Researcher: The target is mitochondrial transcription termination factor 3: MRVDLSKIEKHPDAANLLLRLDFEKDIKEILVFLKDLGIEDNQLGTYLTKNYAIFSEDLENLKTRVAYLQSKNFSKAHIAQMVRNAPFLLSFSVERLDNRLGFFQKELELSVKKTRDLIVRLPRLLTGSLEPVKENMKVYRLELGFKHNEIQHMITQVPKMLTANKRKLTEIFDYVHNVMSIPHHLIVRFPQVFNTRLFKIKERHLFLTYLGRAQYDPTKLNYISLDKLVSLPDEIFCEEIAKASVQDFEKFLKTL

The starting design is a 63-residue minibinder: MDERIEILLRMIIRRIEENKSDNADEIMARIEEIMRRADGGESTEDVIDELLELLEELEEAED

In silico complex, binder last:
């Protein structure tokens, strides 16, 4: 066997389990299964430190769960990606995986294909609790005032909005919408703003306001999109957007 | 007790200890409820699904 287990052997609980197991009977078949699934040799150690409990699984159950995912038209390559990004995925029962897949298709009113694409990007939707998702959907609609089609668009662009922290979401929206006066439709154009740290948004807005350059209306001269506000490194933001030196920005931040 | 359940319980408890989770008492109460349902005849597969979901919540709290 050419699999390197050194990374997992450094983990105390995993090492103790490996010492109790018979390599030929208990370990080898699972390792072959994971490699055949498409987990590369250099990825196995990292995977197993998170889910060494997989060595106690019935191999036939694992195969059945893979077959279920294949029956839902997840490709082998996508299943491998999903397993790497959600280490416990194949440890859940078919009934549970099916229940979750059906929930997202119904709740989001997305096509089968779009639902599948969403799950591939965020496989923890199948393994995690539904309560954060249900709560976030209510927040977007009832507290933040987005329309259903706007929410659908945003979550297909930024799936993490489904599970993101409620307080973070509402604080970002409040600052961008109420303090910066940016309307819903401009936020919908760049939902990645919800993946941005609020402090970064505040610092750059305050600096632009100090300079007299804060302009977020696209019909106006010198308009600055949310993308340009948050996506650029400080050096490029200062040079190209703020038209100021990084040293001026750093000096300004010390006054906050 | 099913070996898978024992391993998952150990993993959850280890994560609580390593993270010094503020909600350790809540998590232990959830484990007790899950194990009560197991004693009342809930299937092993359902128990494992519930323990895995709890472990996933602990993983997300770290991220």
């Amino acid at each position: 066997m050419r699999v390197d287990l050194s990374k997992i052997e450094k983990h105390p609980d995993a090492a103790n389990l490996l010492l109790r197991l018979d390599f030929e009977k208990d370990i080898k078949e699972i390792l072959v299964f994971l490699k055949d699934l498409g987990i590369e040799d250099n990825q196995l150690g990292t995977y197993l430190t998170k889910n060494y409990a997989i060595f106690s699984e019935d191999l036939e159950n694992l195969k059945t769960r893979v077959a279920y995912l294949q029956s839902k038209n997840f490709s082998k390559a996508h299943i491998a990606q999903m397993v790497r990004n959600a280490p416990f995925l194949l440890s859940f029962s078919v009934e549970r995986l099916d229940n979750r897949l059906g929930f997202f298709q119904k709740e989001l009113e997305l096509s089968v294909k779009k639902t599948r694409d969403l799950i591939v990007r965020l496989p923890r939707l199948l393994t995690g609790s539904l309560e954060p998702v249900k709560e976030n959907m209510k927040v977007y609609r009832l507290e933040l005032g987005f329309k259903h089609n706007e929410i659908q668009h945003m979550i297909t662009q930024v799936p993490k909005m489904l599970t993101a922290n409620k307080r973070k979401l509402t604080e970002i929206f409040d600052y961008v919408h109420n303090v910066m006066s940016i309307p819903h439709h401009l936020i919908v154009r760049f939902p990645q703003v919800f993946n941005t740290r609020l402090f970064k948004i505040k610092e750059r807005h305050l600096f632009l306001t100090y300079l007299g350059r804060a302009q977020y209306d696209p019909t106006k001269l010198n308009y600055i999109s949310l993308d340009k506000l948050v996506s650029l490194p400080d050096e490029i933001f200062c040079e190209e957007i703020a038209k100021a030196s990084v040293q001026d920005f750093e000096k300004f931040l010390k006054t906050l | 007790m099913d070996e898978r359940i024992e391993i998952l319980l150990r993993m959850i408890i280890r994560r609580i200890e390593e993270n010094k989770s503020d909600n350790a008492d809540e998590i232990m109460a959830r484990i007790e409820e899950i194990m009560r349902r197991a004693d009342g005849g809930e299937s092993t597969e359902d128990v494992i699904d519930e323990l895995l979901e709890l472990l996933e919540e602990l993983e997300e709290a770290e991220d």

What does the site look like?

Modeller: Target Phe88 and Phe92 form an aromatic patch that meets binder Leu52, on helix 3. Along that helix, binder Glu45 pairs with target Arg65, Glu53 with target Arg96 and Arg100, and Glu56 with target Arg124. From helix 1, binder Ile7 and Met11 cover target Leu17, Tyr52, Ala53 and Phe88. All structures and outcomes here are computed predictions rather than measurements.

Researcher: Does the binder lose affinity with arginine 10 to aspartate, aspartate 49 to tryptophan and glutamate 53 to tryptophan?

Modeller: Yes, predicted affinity falls sharply. Binder Arg10 has no steady contact, but Asp49 hydrogen-bonds to target Ser93, and Glu53 holds two target arginines. Bulky, neutral rings probably suit that polar surface poorly, though the variant has no reliable pose and no single mutation can be blamed.

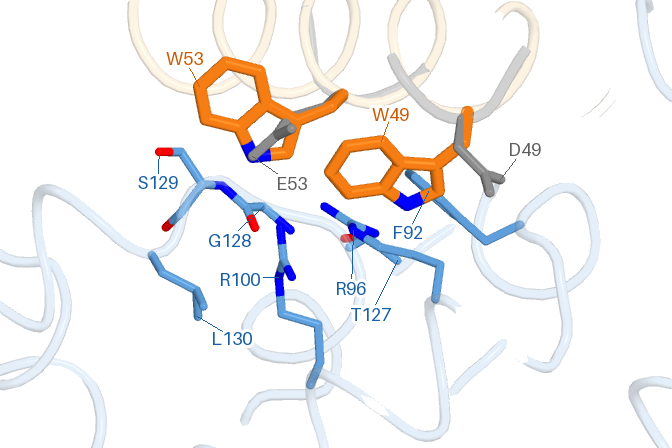
Aspartate 49 and glutamate 53 to tryptophan, overlaid on the parent pose near target Arg96 and Arg100, with old side chains gray, new ones orange and target residues blue. Throughout, dashed lines are the polar contacts of just the one model drawn; only those that persist from model to model count as bonds in the text.

Researcher: Could leucine 52 to valine cost the binder some grip?

Modeller: Yes, the modelled grip loosens greatly. Leucine touches target Phe88, Ser91 and Phe92, while valine reaches only the two rings. The shorter side chain probably fills this spot less well.

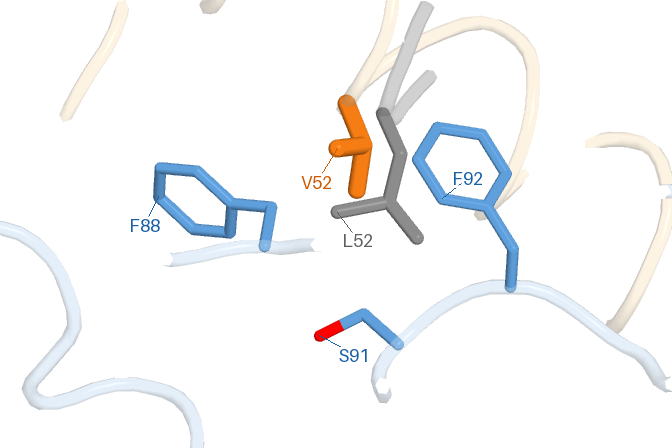
Leucine 52 to valine, beside target Phe88, Ser91 and Phe92.

Researcher: Would arginine 14 to methionine, glutamate 56 to leucine and glutamate 57 to aspartate leave binding unaffected?

Modeller: Yes, predicted binding is essentially unaffected, and the parent sequence stays. Binder positions 14 and 56 give up salt bridges to target Asp13 and Arg124, while position 57 still grazes target Ser129. The new leucine lies against target Phe88, Phe92 and Thr127, which may compensate.

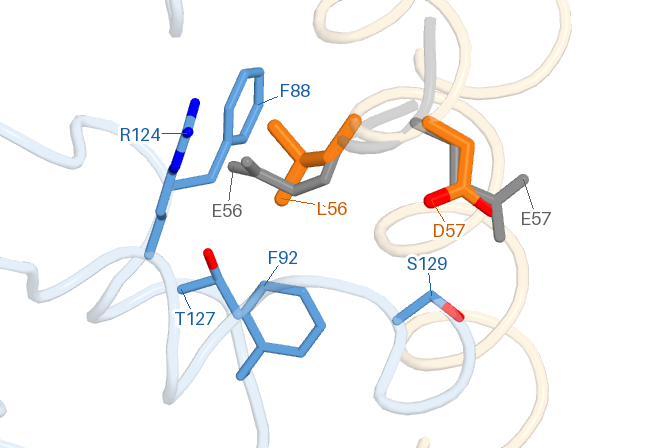
Glutamate 56 to leucine and glutamate 57 to aspartate, near target Phe88, Thr127 and Ser129.

Researcher: Does the isoleucine 7 to valine variant lose affinity?

Modeller: No, computed affinity is preserved, though the mutation is not kept. Valine still meets target Leu17 and Ala53 and adds Tyr52, so a smaller hydrophobic residue seems sufficient.

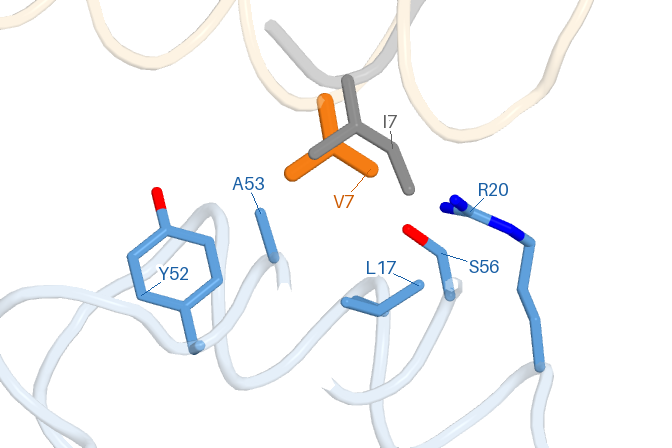
Isoleucine 7 to valine, among target Leu17, Tyr52 and Ala53.

Researcher: Could glutamate 45 to leucine, leucine 52 to phenylalanine and aspartate 63 to asparagine weaken the grip?

Modeller: Yes, the predicted grip is far weaker. This step removes the acids that pair with target Arg65 and, from the binder's tail, Arg124, while enlarging the residue on the aromatic patch. Without a dependable pose, the cause stays uncertain.

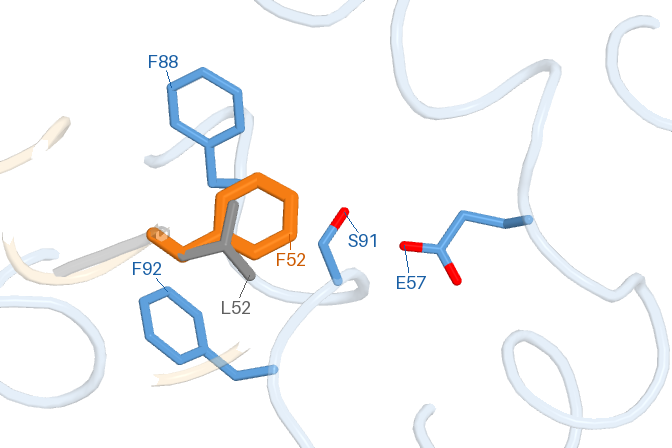
Leucine 52 to phenylalanine, overlaid on the parent pose near target Phe88 and Phe92.

Researcher: Is it true that glutamate 59 to glycine would leave binding unaffected?

Modeller: No, binding is expected to drop. The glutamate only brushes target Lys50 and Arg124, and glycine still brushes the latter, so contacts explain little. Glycine's flexibility may destabilize helix 3.

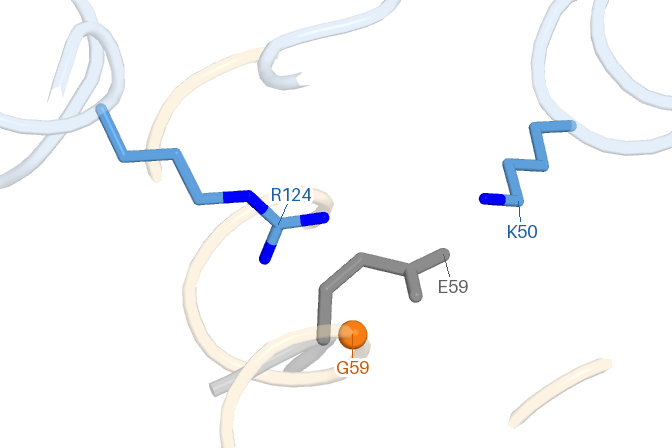
Glutamate 59 to glycine, near target Lys50 and Arg124.

Researcher: Is affinity lost with leucine 52 to glutamine, leucine 55 to phenylalanine and glutamate 59 to alanine?

Modeller: Yes, the predicted loss is large, and no trustworthy pose emerges. Both leucines normally rest on target Phe88. A polar amide facing that ring is a plausible cost, but the other mutations may contribute.

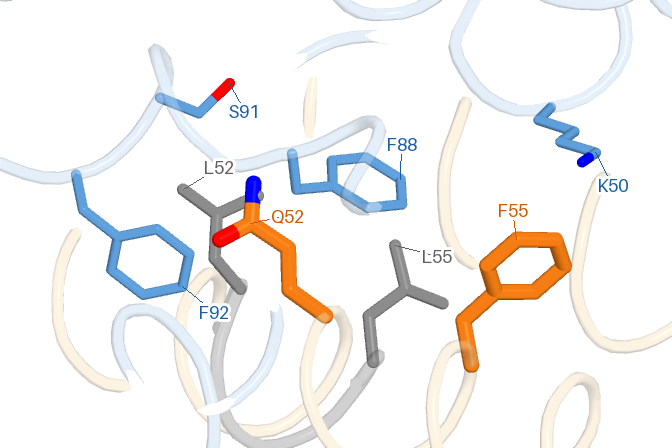
Leucine 52 to glutamine and leucine 55 to phenylalanine, near target Lys50, Phe88 and Phe92.

Researcher: Could glutamate 56 to aspartate cost some grip?

Modeller: Yes, the modelled grip loosens. The shorter acid keeps the salt bridge to target Arg124 but loses target Phe88 and Thr127. The pose shifts too, taking binder Ile7 off target Leu17 and binder Met11 off target Phe88. Charge alone appears insufficient here.

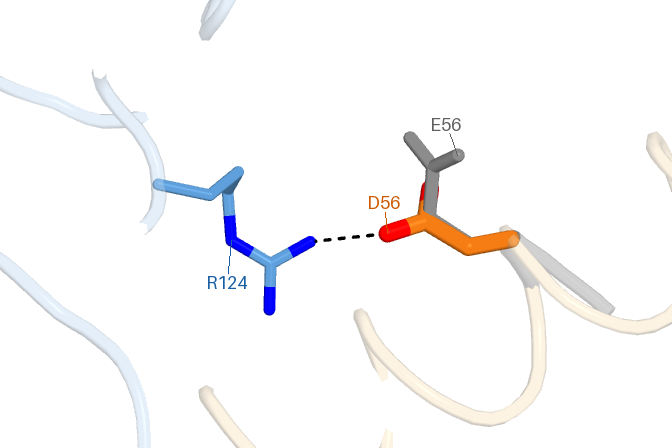
Glutamate 56 to aspartate beside target Arg124, with the parent overlaid on the new pose.

Researcher: Would arginine 4 to leucine leave binding as it is?

Modeller: No, predicted binding drops steeply. This helix 1 arginine leans on target Ser56 but sits near the like-charged target Arg65, so removing it might seem helpful. The variant cannot be placed reliably, and the contacts do not explain so large a loss.

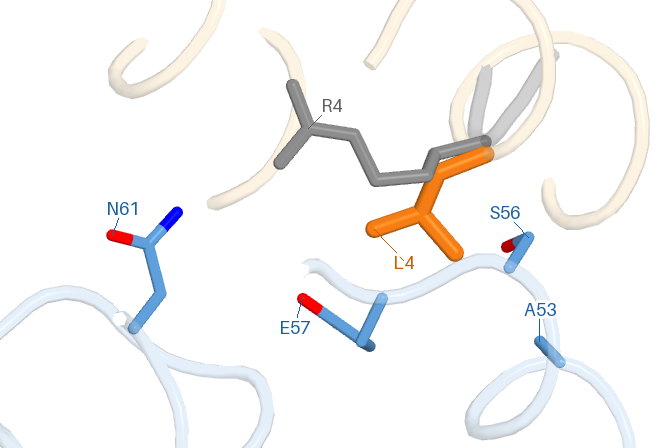
Arginine 4 to leucine, overlaid on the parent pose near target Ser56 and Glu57.

Researcher: Does the isoleucine 7 to lysine variant lose affinity?

Modeller: Yes, computed affinity is much lower. Lysine trades packing against target Leu17 and Ala53 for a hydrogen bond to target Ser56. Since valine is tolerated, this spot probably needs a nonpolar side chain.

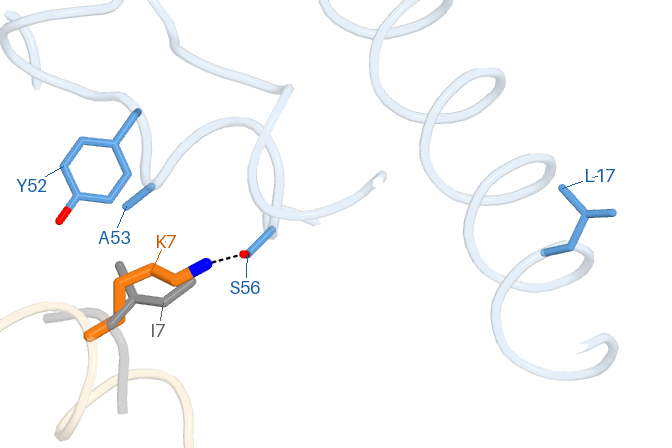
Isoleucine 7 to lysine, near target Leu17, Ala53 and Ser56.

Researcher: Could glutamate 3 to isoleucine, arginine 14 to tyrosine and glutamate 56 to leucine loosen the grip?

Modeller: No, the predicted grip stays about as before, and the parent sequence stands. Isoleucine gains contact with target Arg20, tyrosine meets target His11 instead of Asp13, and leucine again covers the aromatic patch. Binder Arg10 takes over the salt bridge to target Asp13, perhaps cushioning the change.

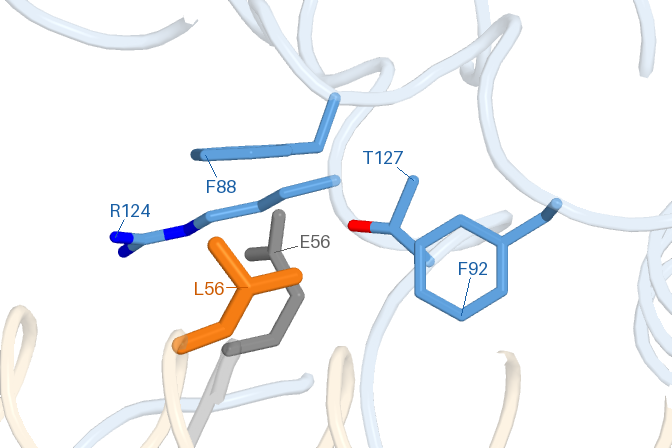
Glutamate 56 to leucine, beside target Phe88, Phe92 and Thr127.

Researcher: Is it true that leucine 52 to isoleucine would leave binding unaffected?

Modeller: No, modelled binding falls a long way. Like valine, isoleucine keeps both target rings but misses target Ser91, and binder Asp49 also loses its hydrogen bonds to target Ser93. The size is unchanged, so branching next to the backbone is the likely problem.

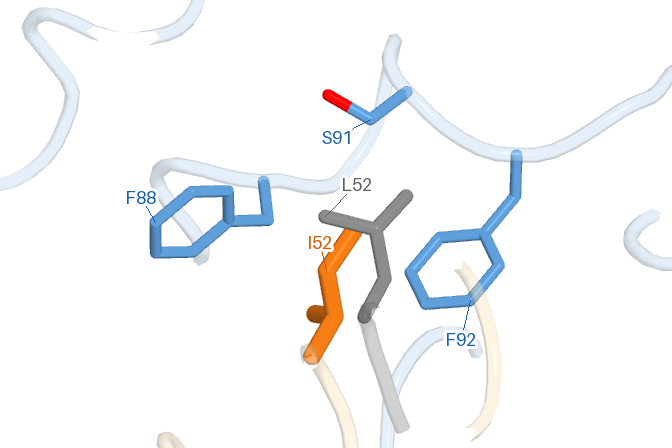
Leucine 52 to isoleucine, beside target Phe88, Ser91 and Phe92.

Researcher: Does leucine 52 to phenylalanine alone lose affinity?

Modeller: Yes, predicted affinity is lost, though less than with valine or isoleucine. The ring retains target Phe88, Ser91 and Phe92, so the contacts do not explain the drop. Leucine's shape may simply fit better.

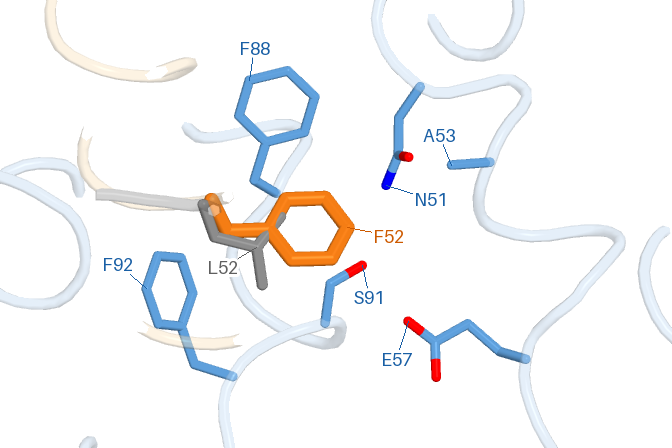
Leucine 52 to phenylalanine, among target Phe88, Ser91 and Phe92.

Researcher: Could glutamate 3 to lysine cost the binder some grip?

Modeller: No, the computed grip holds about level, and the mutation is not kept. Lysine settles against target Ser56, which glutamate hardly reaches, but approaches the positive target Arg20. Those effects may cancel.

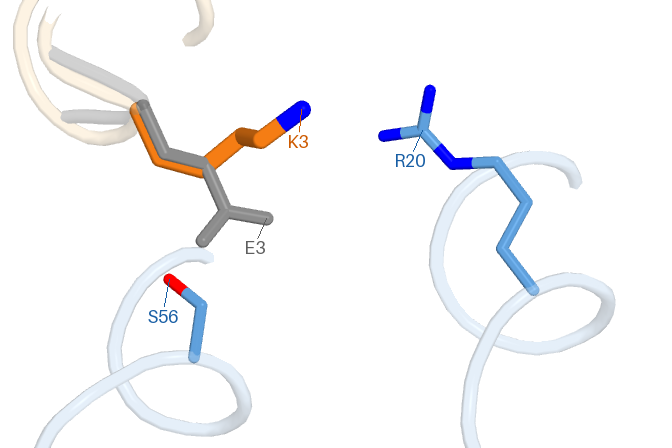
Glutamate 3 to lysine near target Arg20 and Ser56, with the parent overlaid on the new pose.

Researcher: Would methionine 11 to glutamate, glutamate 53 to isoleucine and leucine 55 to valine leave binding unaffected?

Modeller: No, predicted binding drops heavily, and the binder sits differently. Its positions 11 and 55 lose all steady contact, including target Phe88, and isoleucine cannot pair with target Arg96 and Arg100. Packing and charge pairing disappear together, so their shares are unknown.

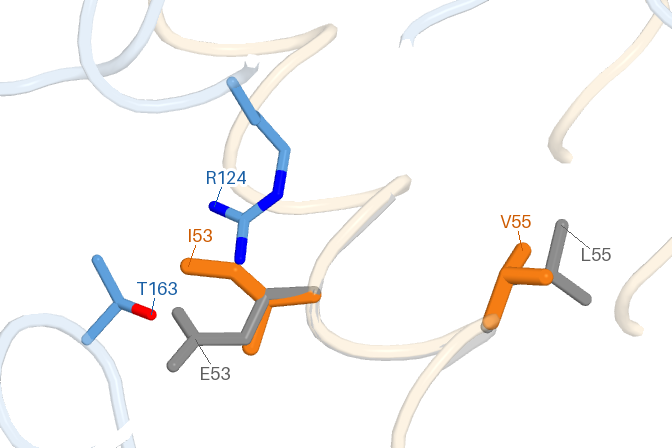
Glutamate 53 to isoleucine and leucine 55 to valine, with target Arg124 and Thr163 and the parent overlaid on the new pose.

Researcher: Does the glutamate 45 to glutamine variant lose affinity?

Modeller: No, it gains predicted affinity and becomes the parent sequence. The salt bridge to target Arg65 becomes a hydrogen bond, contact with target Ser93 remains, and a hydrogen bond forms to the backbone of target Ser91. An amide can donate hydrogen bonds as well as accept them, which may explain the gain. Binder Arg4 also pairs with target Glu57, though that occurs in unimproved variants too.

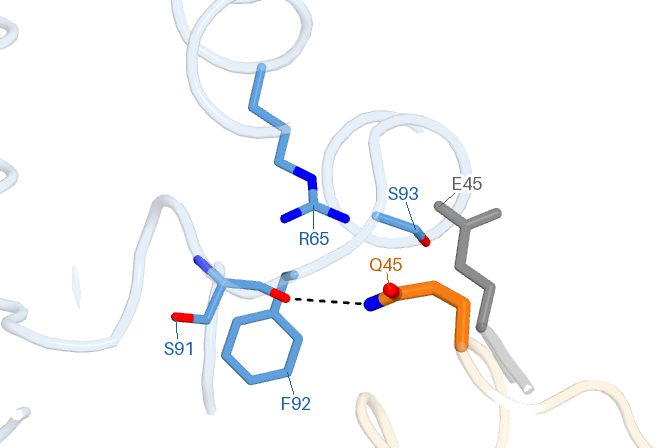
Glutamate 45 to glutamine, beside target Arg65, Ser91 and Ser93.

Researcher: On that parent sequence, could glutamate 50 to aspartate, glutamate 56 to serine and glutamate 60 to alanine cost some grip?

Modeller: No, the modelled grip tightens, and all three are kept. Binder position 50, previously without a steady partner, forms a salt bridge to target Arg96. Serine gives up target Phe88 and Arg124 but still touches Thr127, while alanine exchanges a hydrogen bond to target Thr163 for packing against target Arg124. Smaller side chains may let helix 3 settle better, but this step cannot single out one mutation.

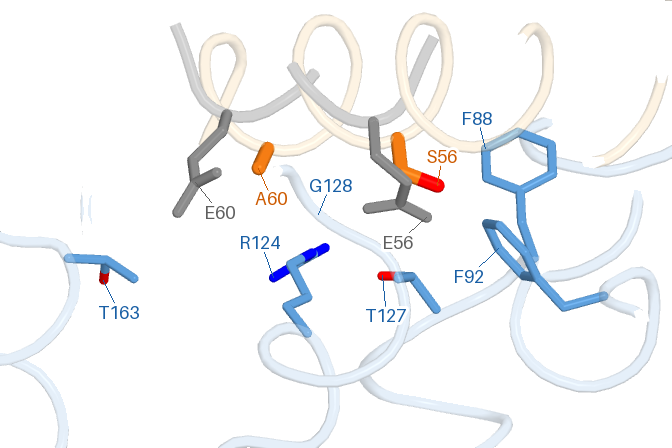
Glutamate 56 to serine and glutamate 60 to alanine, near target Arg124, Thr127 and Thr163.

Researcher: Which design is best overall?

Modeller: The one carrying Gln45, Asp50, Ser56 and Ala60, which is predicted to bind far better than the start: MDERIEILLRMIIRRIEENKSDNADEIMARIEEIMRRADGGESTQDVIDDLLELLSELEAAED

Its interface is modelled with confidence, although binder Gln45 now retains only its contact with target Ser93.

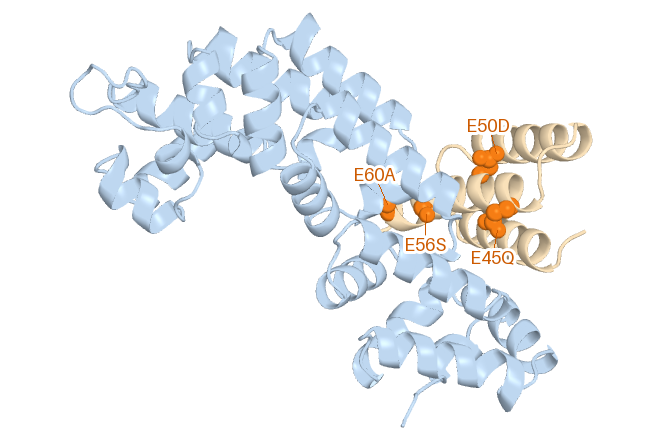
The final complex, with the target pale blue, the binder pale orange and side chains that differ from the start as orange spheres.

Researcher: What does this target want from a binder?

Modeller: The predictions favor a hydrophobic centre: leucine at binder position 52 against target Phe88, Ser91 and Phe92, supported by binder Met11 and Leu55, with isoleucine or valine at 7. Around it, they favor acids at binder positions 49, 50 and 53 facing target Ser93, Arg96 and Arg100, plus glutamine at 45 and arginine at 4. Small residues at 56 and 60 do well in combination with binder Asp50, while positions 3 and 14 appear tolerant.

They disfavor valine, isoleucine or phenylalanine at 52, lysine at 7, leucine at 4, aspartate at 56 and glycine at 59, along with combinations that replace binder Glu53 with a hydrophobic residue.